# Nanobody changes against a FeoA-like domain

The nanobody covers a patch of loops, strand edges and a short helix on a FeoA-like domain-containing protein from Chromatiaceae. Every structure and effect described here is computed, not measured.

Target sequence: MDQRVSNPVQLTELPAGTAAMVSQIAGGRELRRKLRGLGIRLGSRIRIEHRRGSGLVVSSGSVRVALGGGIVDKLLVTPVEPDPPEQH

Starting nanobody: QVQLVESGGRLVQTGGSLRLSCAASGDTSSIFNMGWFRQAPGKEREFVAAILLSKGRKYYADSVAGRFTISRDNAKNTVALQMNSLKPEDTAIYYCAAEKRTSRLFGDQYWGQGTQVTVSS

This is the structural model for those sequences.
Amino acid sequence: MDQRVSNPVQLTELPAGTAAMVSQIAGGRELRRKLRGLGIRLGSRIRIEHRRGSGLVVSSGSVRVALGGGIVDKLLVTPVEPDPPEQH
Amino acid sequence: QVQLVESGGRLVQTGGSLRLSCAASGDTSSIFNMGWFRQAPGKEREFVAAILLSKGRKYYADSVAGRFTISRDNAKNTVALQMNSLKPEDTAIYYCAAEKRTSRLFGDQYWGQGTQVTVSS
């Protein structure tokens, strides 16, 4: 039960429909600039809408963004989970 | 390929409980997660819950957290959704979904036929 939401995982590990916060971009400055132009940066909250080929379609707010396979492999995210009430 | 069969949907009263089940069959060897989505009339299909089959990690939508529990049954490639404290806004067709891993990162996403859950006030 020590698992906190601060443990980053590969974006591609998350099931479609789940939300996560971008924790790390494992690429250089050019990739980060490209992602920022798409509205995705460290701290962005995104939701996986569906898979497409080797990539994903994600959403940030009301905007949907298609991320290619080479890009999705470089995103580490922290899953956003509701804090469930403790069972008492 | 993969067939998903849901069961358990029915009419229940507000505050009641219901357990849905979903069994996967066919070419199931590379399924890496299974879960549930739902669609109410006039709304888009929305995520409800999912479980990673290898790790057992569970994910829930905010709207159901604390009330719904996803679990793997002992039967192979079967998941269940225990729904407690049901509300009228939980009324929807509930769809089982599965995702397969393929050569690189992703495989196909599969859907069941859906099972109707109706929560009366």
């Amino acid at each position: 039960m020590d698992q906190r939401v601060s443990n980053p995982v590969q974006l591609t590990e998350l099931p479609a429909g789940t939300a996560a916060m971008v924790s790390q971009i494992a690429g250089g400055r050019e990739l980060r600039r490209k992602l920022r132009g798409l509205g995705i940066r460290l701290g962005s909250r995104i939701r996986i809408e569906h898979r497409r080929g080797s990539g994903l379609v994600v959403s940030s707010g009301s905007v949907r963004v298609a991320l290619g396979g080479g890009i999705v492999d470089k995103l580490l995210v922290t899953p956003v989970e509701p804090d469930p009430p403790e069972q008492h | 390929q993969v067939q998903l069969v849901e069961s358990g949907g029915r009419l229940v009263q507000t505050g009641g409980s219901l357990r849905l089940s979903c069994a996967a069959s066919g070419d199931t060897s590379s399924i890496f997660n299974m879960g549930w989505f739902r669609q109410a009339p006039g709304k888009e299909r929305e995520f409800v819950a999912a479980i990673l089959l290898s790790k057992g990690r569970k994910y829930y939508a905010d709207s159901v957290a604390g009330r719904f529990t996803i679990s793997r049954d002992n039967a192979k490639n079967t998941v269940a959704l225990q729904m407690n404290s049901l509300k009228p806004e939980d009324t929807a067709i509930y769809y089982c979904a599965a995702e397969k891993r393929t050569s690189r990162l992703f495989g196909d996403q599969y859907w069941g036929q859906g099972t109707q859950v109706t929560v009366s006030s």

Numbering is sequential along each chain, with no antibody scheme. At the start, binder N33, A50, L52 and Y59 gather around target P15, while binder E99 and F106 meet target R51. Each round makes changes to the binder and compares the result with the parent sequence, the best design so far.

## Round 1: L52N, F106N

Is the L52N, F106N variant a stronger binder?

Prediction: Yes, stronger.

In CDR2, L52 rests on target P15, whereas N52 only grazes target E13. In CDR3, F106 lies against target T12, R51 and S54, whereas N106 settles on S54 and hydrogen-bonds to its backbone. Binder N33 also gains a hydrogen bond to the target's E13 backbone, and binder K55 now packs against E13. These polar contacts may outweigh the lost hydrophobic ones, though neither change is tested alone. Both carry forward.

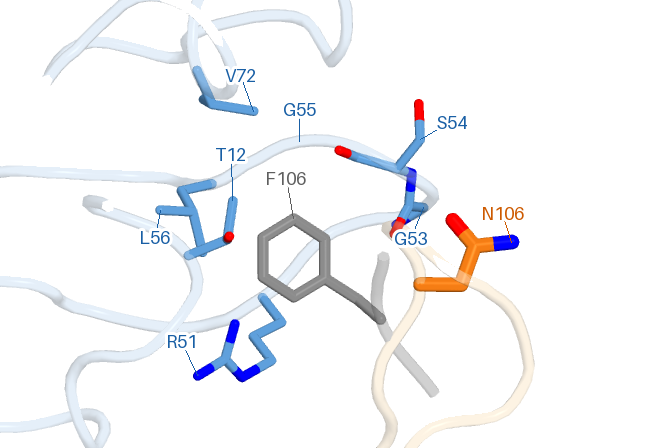
F106N near target T12, R51 and S54, with the old side chain gray, the new one orange and the target blue. These views use one predicted model apiece and draw its polar contacts as dashes; the description keeps to bonds found in a majority of the models.

## Round 2: N33H, E99L, L105F, G107E

Are N33H, E99L, L105F and G107E together a gain or a loss for binding?

Prediction: Seemingly a large loss.

No reliable pose emerges. In the parent, N33 in CDR1 bonds to the target's E13 backbone, and E99 in CDR3 holds target R51 by a salt bridge and A16 by a backbone hydrogen bond. Leucine can make neither of E99's bonds, a plausible cause. However, L105, on target D73, and G107, near target R51, change too. The parent stays.

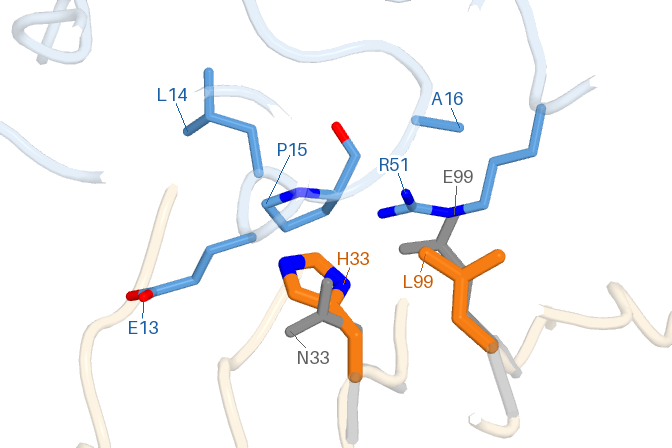
N33H and E99L laid onto the parent's pose, near target E13, P15, A16 and R51.

## Round 3: G107D

What is the expected effect of G107D on binding?

Prediction: Likely comparable to the parent.

G107 only brushes target R51 and G53. Aspartate could in principle pair with the arginine, but it finds no lasting contact. Binder N106 also loses its hold on target S54, apparently at little cost. The change is not kept.

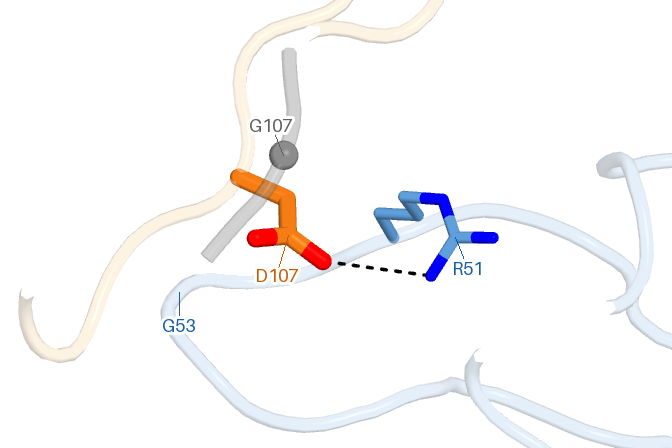
G107D beside target R51 and G53.

## Round 4: R57K, Y59Q, N106V, G107E

Does the R57K, Y59Q, N106V, G107E variant bind less well than the parent?

Prediction: Yes, far less well.

The variant has no dependable placement. In the parent's CDR2, R57 reaches target N7, P79 and E81, and Y59 covers target L14, P15, T18 and P79. Losing that ring may matter most, but valine also cannot offer N106's side-chain hydrogen bonding, and E107 adds a charge near target R51. All four changes are dropped.

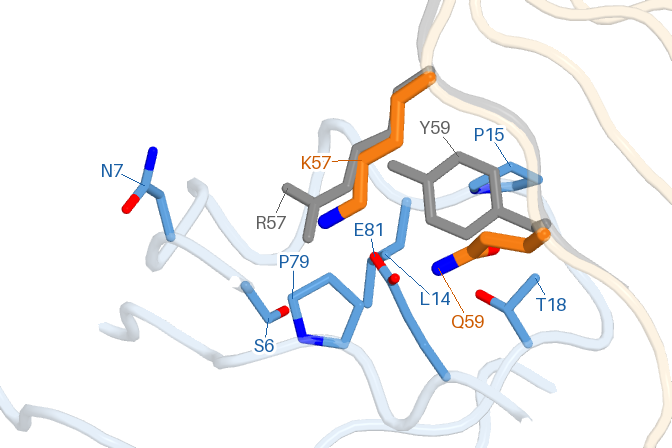
Y59Q and R57K laid onto the parent's pose, near target P15, P79 and E81.

## Round 5: L105Y

Is the L105Y variant a weaker or stronger partner for the target?

Prediction: Stronger, it appears.

L105 in CDR3 touches target D73, and the larger tyrosine extends that contact to G69. The wider coverage probably helps in this setting, even though binder N106 loses its hydrogen bond to target S54. Y105 joins the parent sequence.

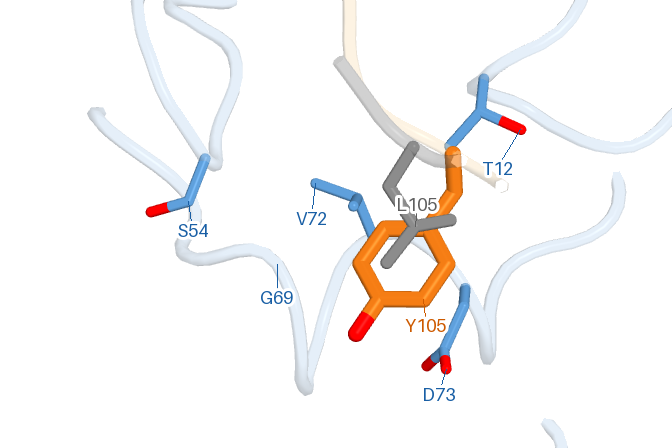
L105Y beside target G69 and D73.

## Round 6: R57K, N106D

Is the R57K, N106D variant a stronger binder?

Prediction: No, a much weaker one.

Lysine keeps the salt bridge to target E81 but loses R57's hydrogen bonds to target S6 and N7 and its packing on P79. Arginine's broad guanidinium group may therefore supply more than charge. Meanwhile, N106's packing on target G53 and S54 shrinks to a faint touch on G53, and binder Y105 leaves target D73. Either change could be responsible, and neither is kept.

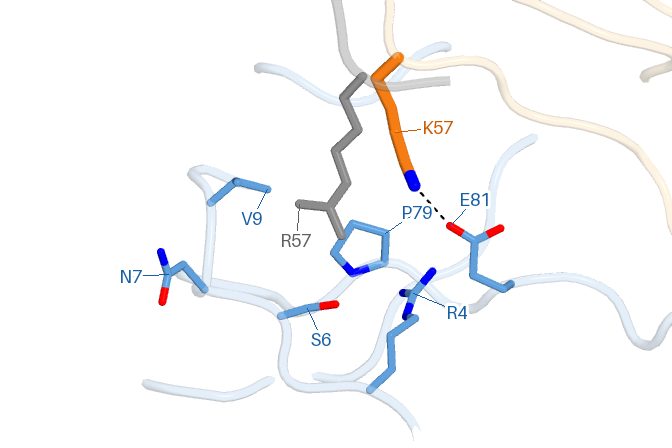
R57K among target S6, N7, P79 and E81.

## Round 7: Y59G, Q109G

Are Y59G and Q109G together a gain or a loss for binding?

Prediction: Seemingly a heavy loss.

The complex has no trustworthy pose. Glycine removes the whole Y59 ring from target L14, P15, T18 and P79. Q109 in CDR3 only skims target A16, H50 and R51, so the missing tyrosine is the likelier cause. The parent is retained.

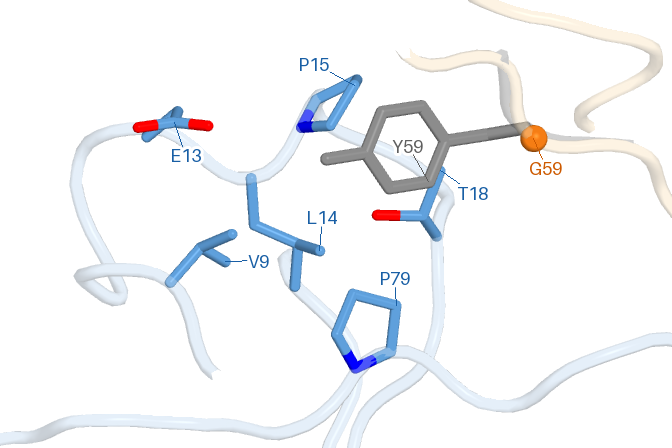
Y59G laid onto the parent's pose, near target L14, P15, T18 and P79.

## Round 8: N33L, E99A

How is the N33L, E99A variant expected to compare with the parent?

Prediction: Likely much impaired.

No convincing pose is found. Leucine is about asparagine's size, but its side chain cannot bond to the target's E13 backbone. Alanine gives up E99's links to target A16 and R51. Both polar contacts vanish together, so their shares are unknown. The parent stands.

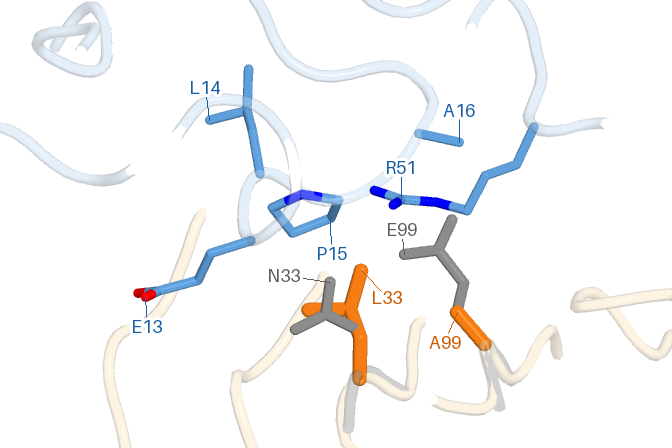
N33L and E99A laid onto the parent's pose, near target E13, A16 and R51.

## Round 9: A50I, Y59F

Does the A50I, Y59F variant bind less well than the parent?

Prediction: Yes, by a wide margin.

Its placement is unresolved. A50 in CDR2 sits against target P15, where branched isoleucine may not fit. Phenylalanine keeps Y59's ring but lacks its hydroxyl, which has no identified bond to the target. Crowding is a reasonable guess, though the two changes are not separated. Neither is adopted.

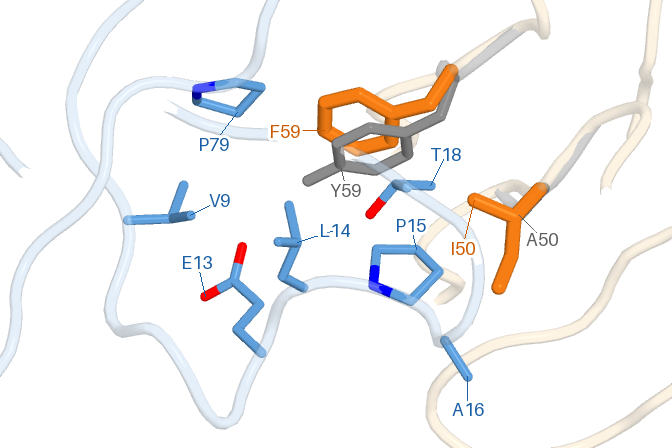
Y59F and A50I laid onto the parent's pose, near target L14, P15, T18 and P79.

## Round 10: R57N, G107Y

Is the R57N, G107Y variant a weaker or stronger partner?

Prediction: Much weaker, it appears.

Short, neutral N57 keeps none of the arginine's contacts with target S6, N7, P79 and E81. Y107 improves on glycine's light touch, packing against target R51 and making a backbone-to-backbone hydrogen bond with G53. The loss at position 57 probably outweighs this, although binder R101 and N106 also shed contacts. The parent is unchanged.

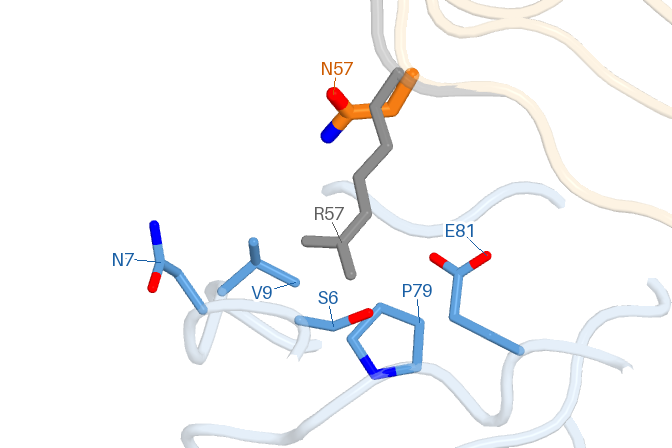
R57N among target S6, N7, P79 and E81.

## Round 11: K100T, Y105K, N106E, Q109E

Is the K100T, Y105K, N106E, Q109E variant a stronger binder?

Prediction: No, a weaker one.

Within CDR3, K105 trades tyrosine's packing for a salt bridge to target D73, and E109 bonds to the target's R51 backbone. E106 loses asparagine's packing and only grazes target G53. Position 100 has no lasting contact either way. The new polar bonds may not repay the lost packing, and the variant is set aside.

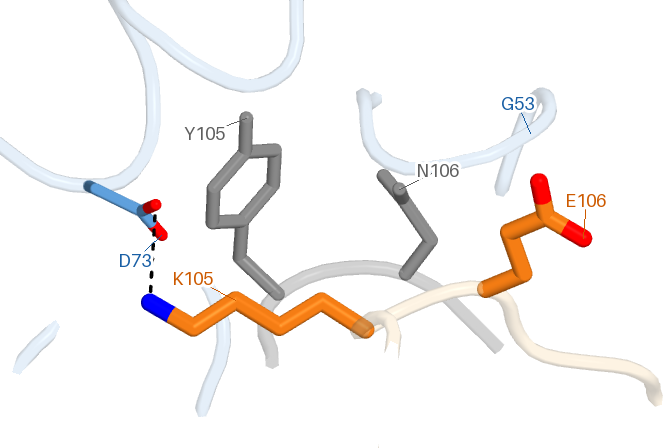
Y105K and N106E near target G53 and D73, with the parent laid onto the new pose.

## Round 12: S54G, K100A, Y105G, G107Y

Are S54G, K100A, Y105G and G107Y together a gain or a loss for binding?

Prediction: Seemingly a gain.

Binder positions 54 and 100 make no lasting contact before or after. In CDR3, the tyrosine effectively moves along the loop. G105 gives up target G69 and D73, while Y107 packs against target T12, R51 and S54 and bonds backbone to backbone with G53. Binder N106 regains its hydrogen bond to target S54, and binder R101 no longer sits near the like-charged target R51.

The ring may be better placed here, and R57 is intact, unlike in round 10. No change is isolated, and all four carry forward.

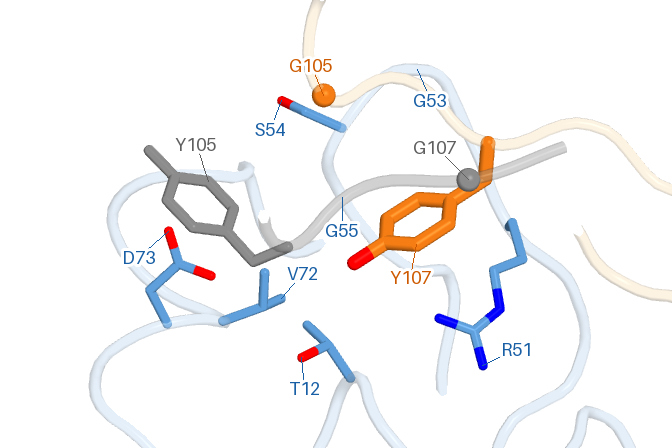
G107Y and Y105G near target T12, R51, G53, S54 and D73.

## Round 13: F32Q

What is the expected effect of F32Q on binding?

Prediction: Likely impaired.

F32 in CDR1 lies against target R51. Glutamine instead bonds to the target's T12 backbone, and binder Q109 also loses its packing on R51. An aromatic face against the arginine seems worth more than the new hydrogen bond. F32 stays.

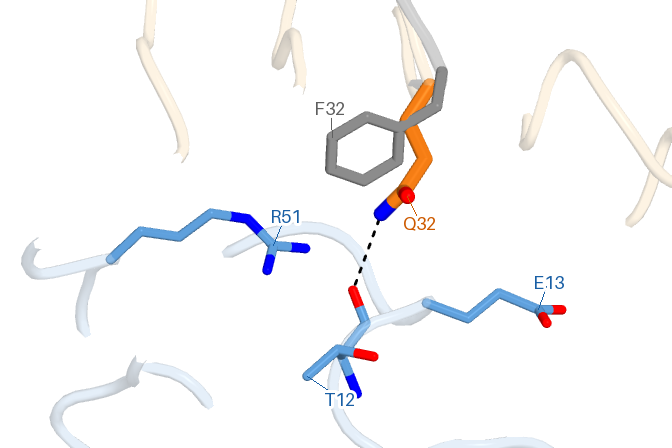
F32Q near target T12, E13 and R51.

## Round 14: N33Y

Does the N33Y variant bind less well than the parent?

Prediction: Yes, much less well.

This single change leaves no credible pose. N33 bonds to the target's E13 backbone while resting on P15, and tyrosine is probably too bulky to do the same. The parent keeps its asparagine.

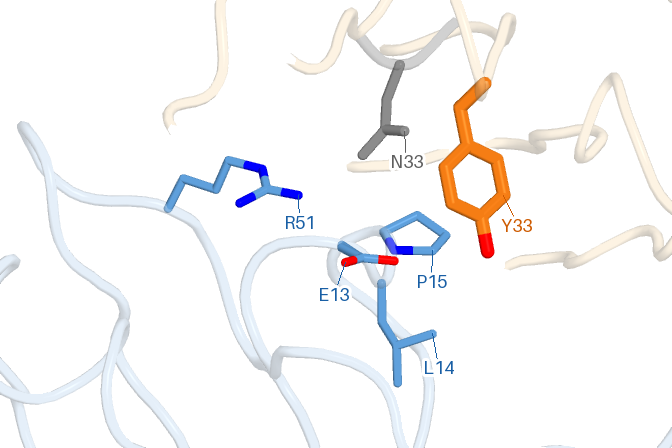
N33Y near target E13, L14 and P15.

## Round 15: N33D, N106D

Is the N33D, N106D variant a weaker or stronger partner?

Prediction: Far weaker, it appears.

No pose is well supported. The two asparagines bond to the backbone of target E13 and S54, respectively. Aspartate keeps their shape but cannot donate a side-chain hydrogen bond, and at position 33 it puts negative charge near E13. Either change could contribute, and both are discarded.

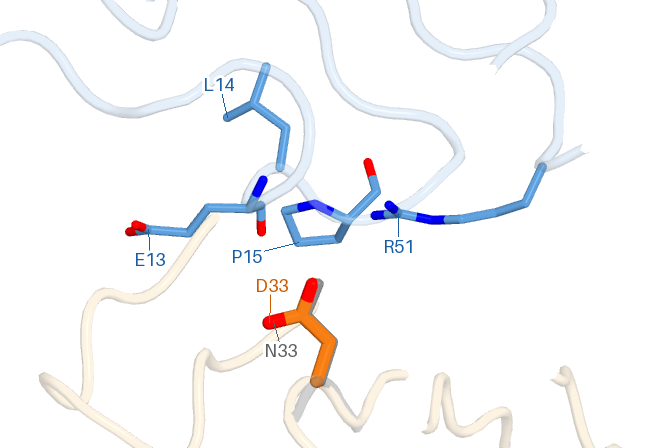
N33D laid onto the parent's pose, near target E13 and P15.

## Round 16: N33S

Is the N33S variant a stronger binder?

Prediction: No, a much weaker one.

Serine loses the hydrogen bond to target E13 and only brushes P15, while binder Q109 slips off target R51. With smaller and larger side chains both faring poorly, the site seems to need asparagine's reach and amide together. The parent stays.

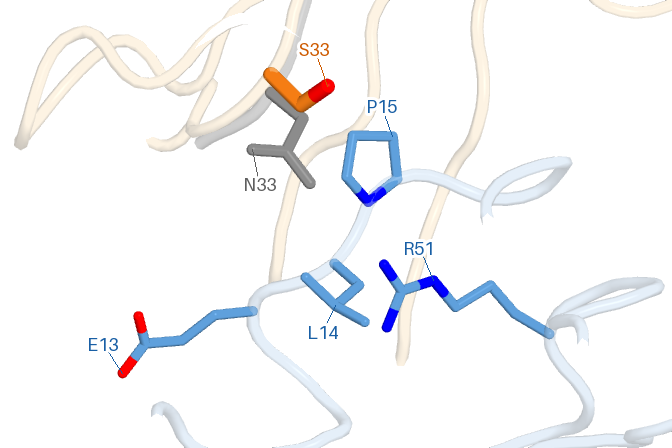
N33S near target E13, L14 and P15.

## The resulting design

The best design comes from round 12 and differs from the start by L52N, S54G, K100A, L105G, F106N and G107Y. It is predicted to bind far better than the starting nanobody, with moderate confidence in the modelled interface.

Final nanobody: QVQLVESGGRLVQTGGSLRLSCAASGDTSSIFNMGWFRQAPGKEREFVAAINLGKGRKYYADSVAGRFTISRDNAKNTVALQMNSLKPEDTAIYYCAAEARTSRGNYDQYWGQGTQVTVSS

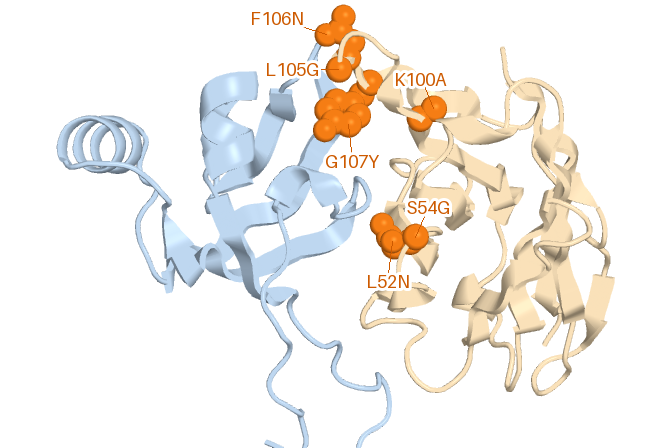
The final complex, with the target pale blue, the binder pale orange and the changed side chains as orange spheres.

## What this target wants

Around target E13 and P15, the predictions favor asparagine at binder position 33, the best-supported preference. They also favor a small A50 and a tyrosine at 59, with arginine at 57 reaching target S6, P79 and E81, although these are only tested in combination.

Around target R51, they favor an aromatic F32, supported by a single change, and an acidic E99. The best design adds Y107 there, with N106 bonding to the target's S54 backbone. A tyrosine at 105 helps an earlier parent but is dispensable in this arrangement.

The predictions argue against replacing N33, shortening R57, removing the rings at 32 or 59, or making position 99 nonpolar. Variants with added bulk at 50 or an acid at 106 also fare poorly, though other changes may share the blame.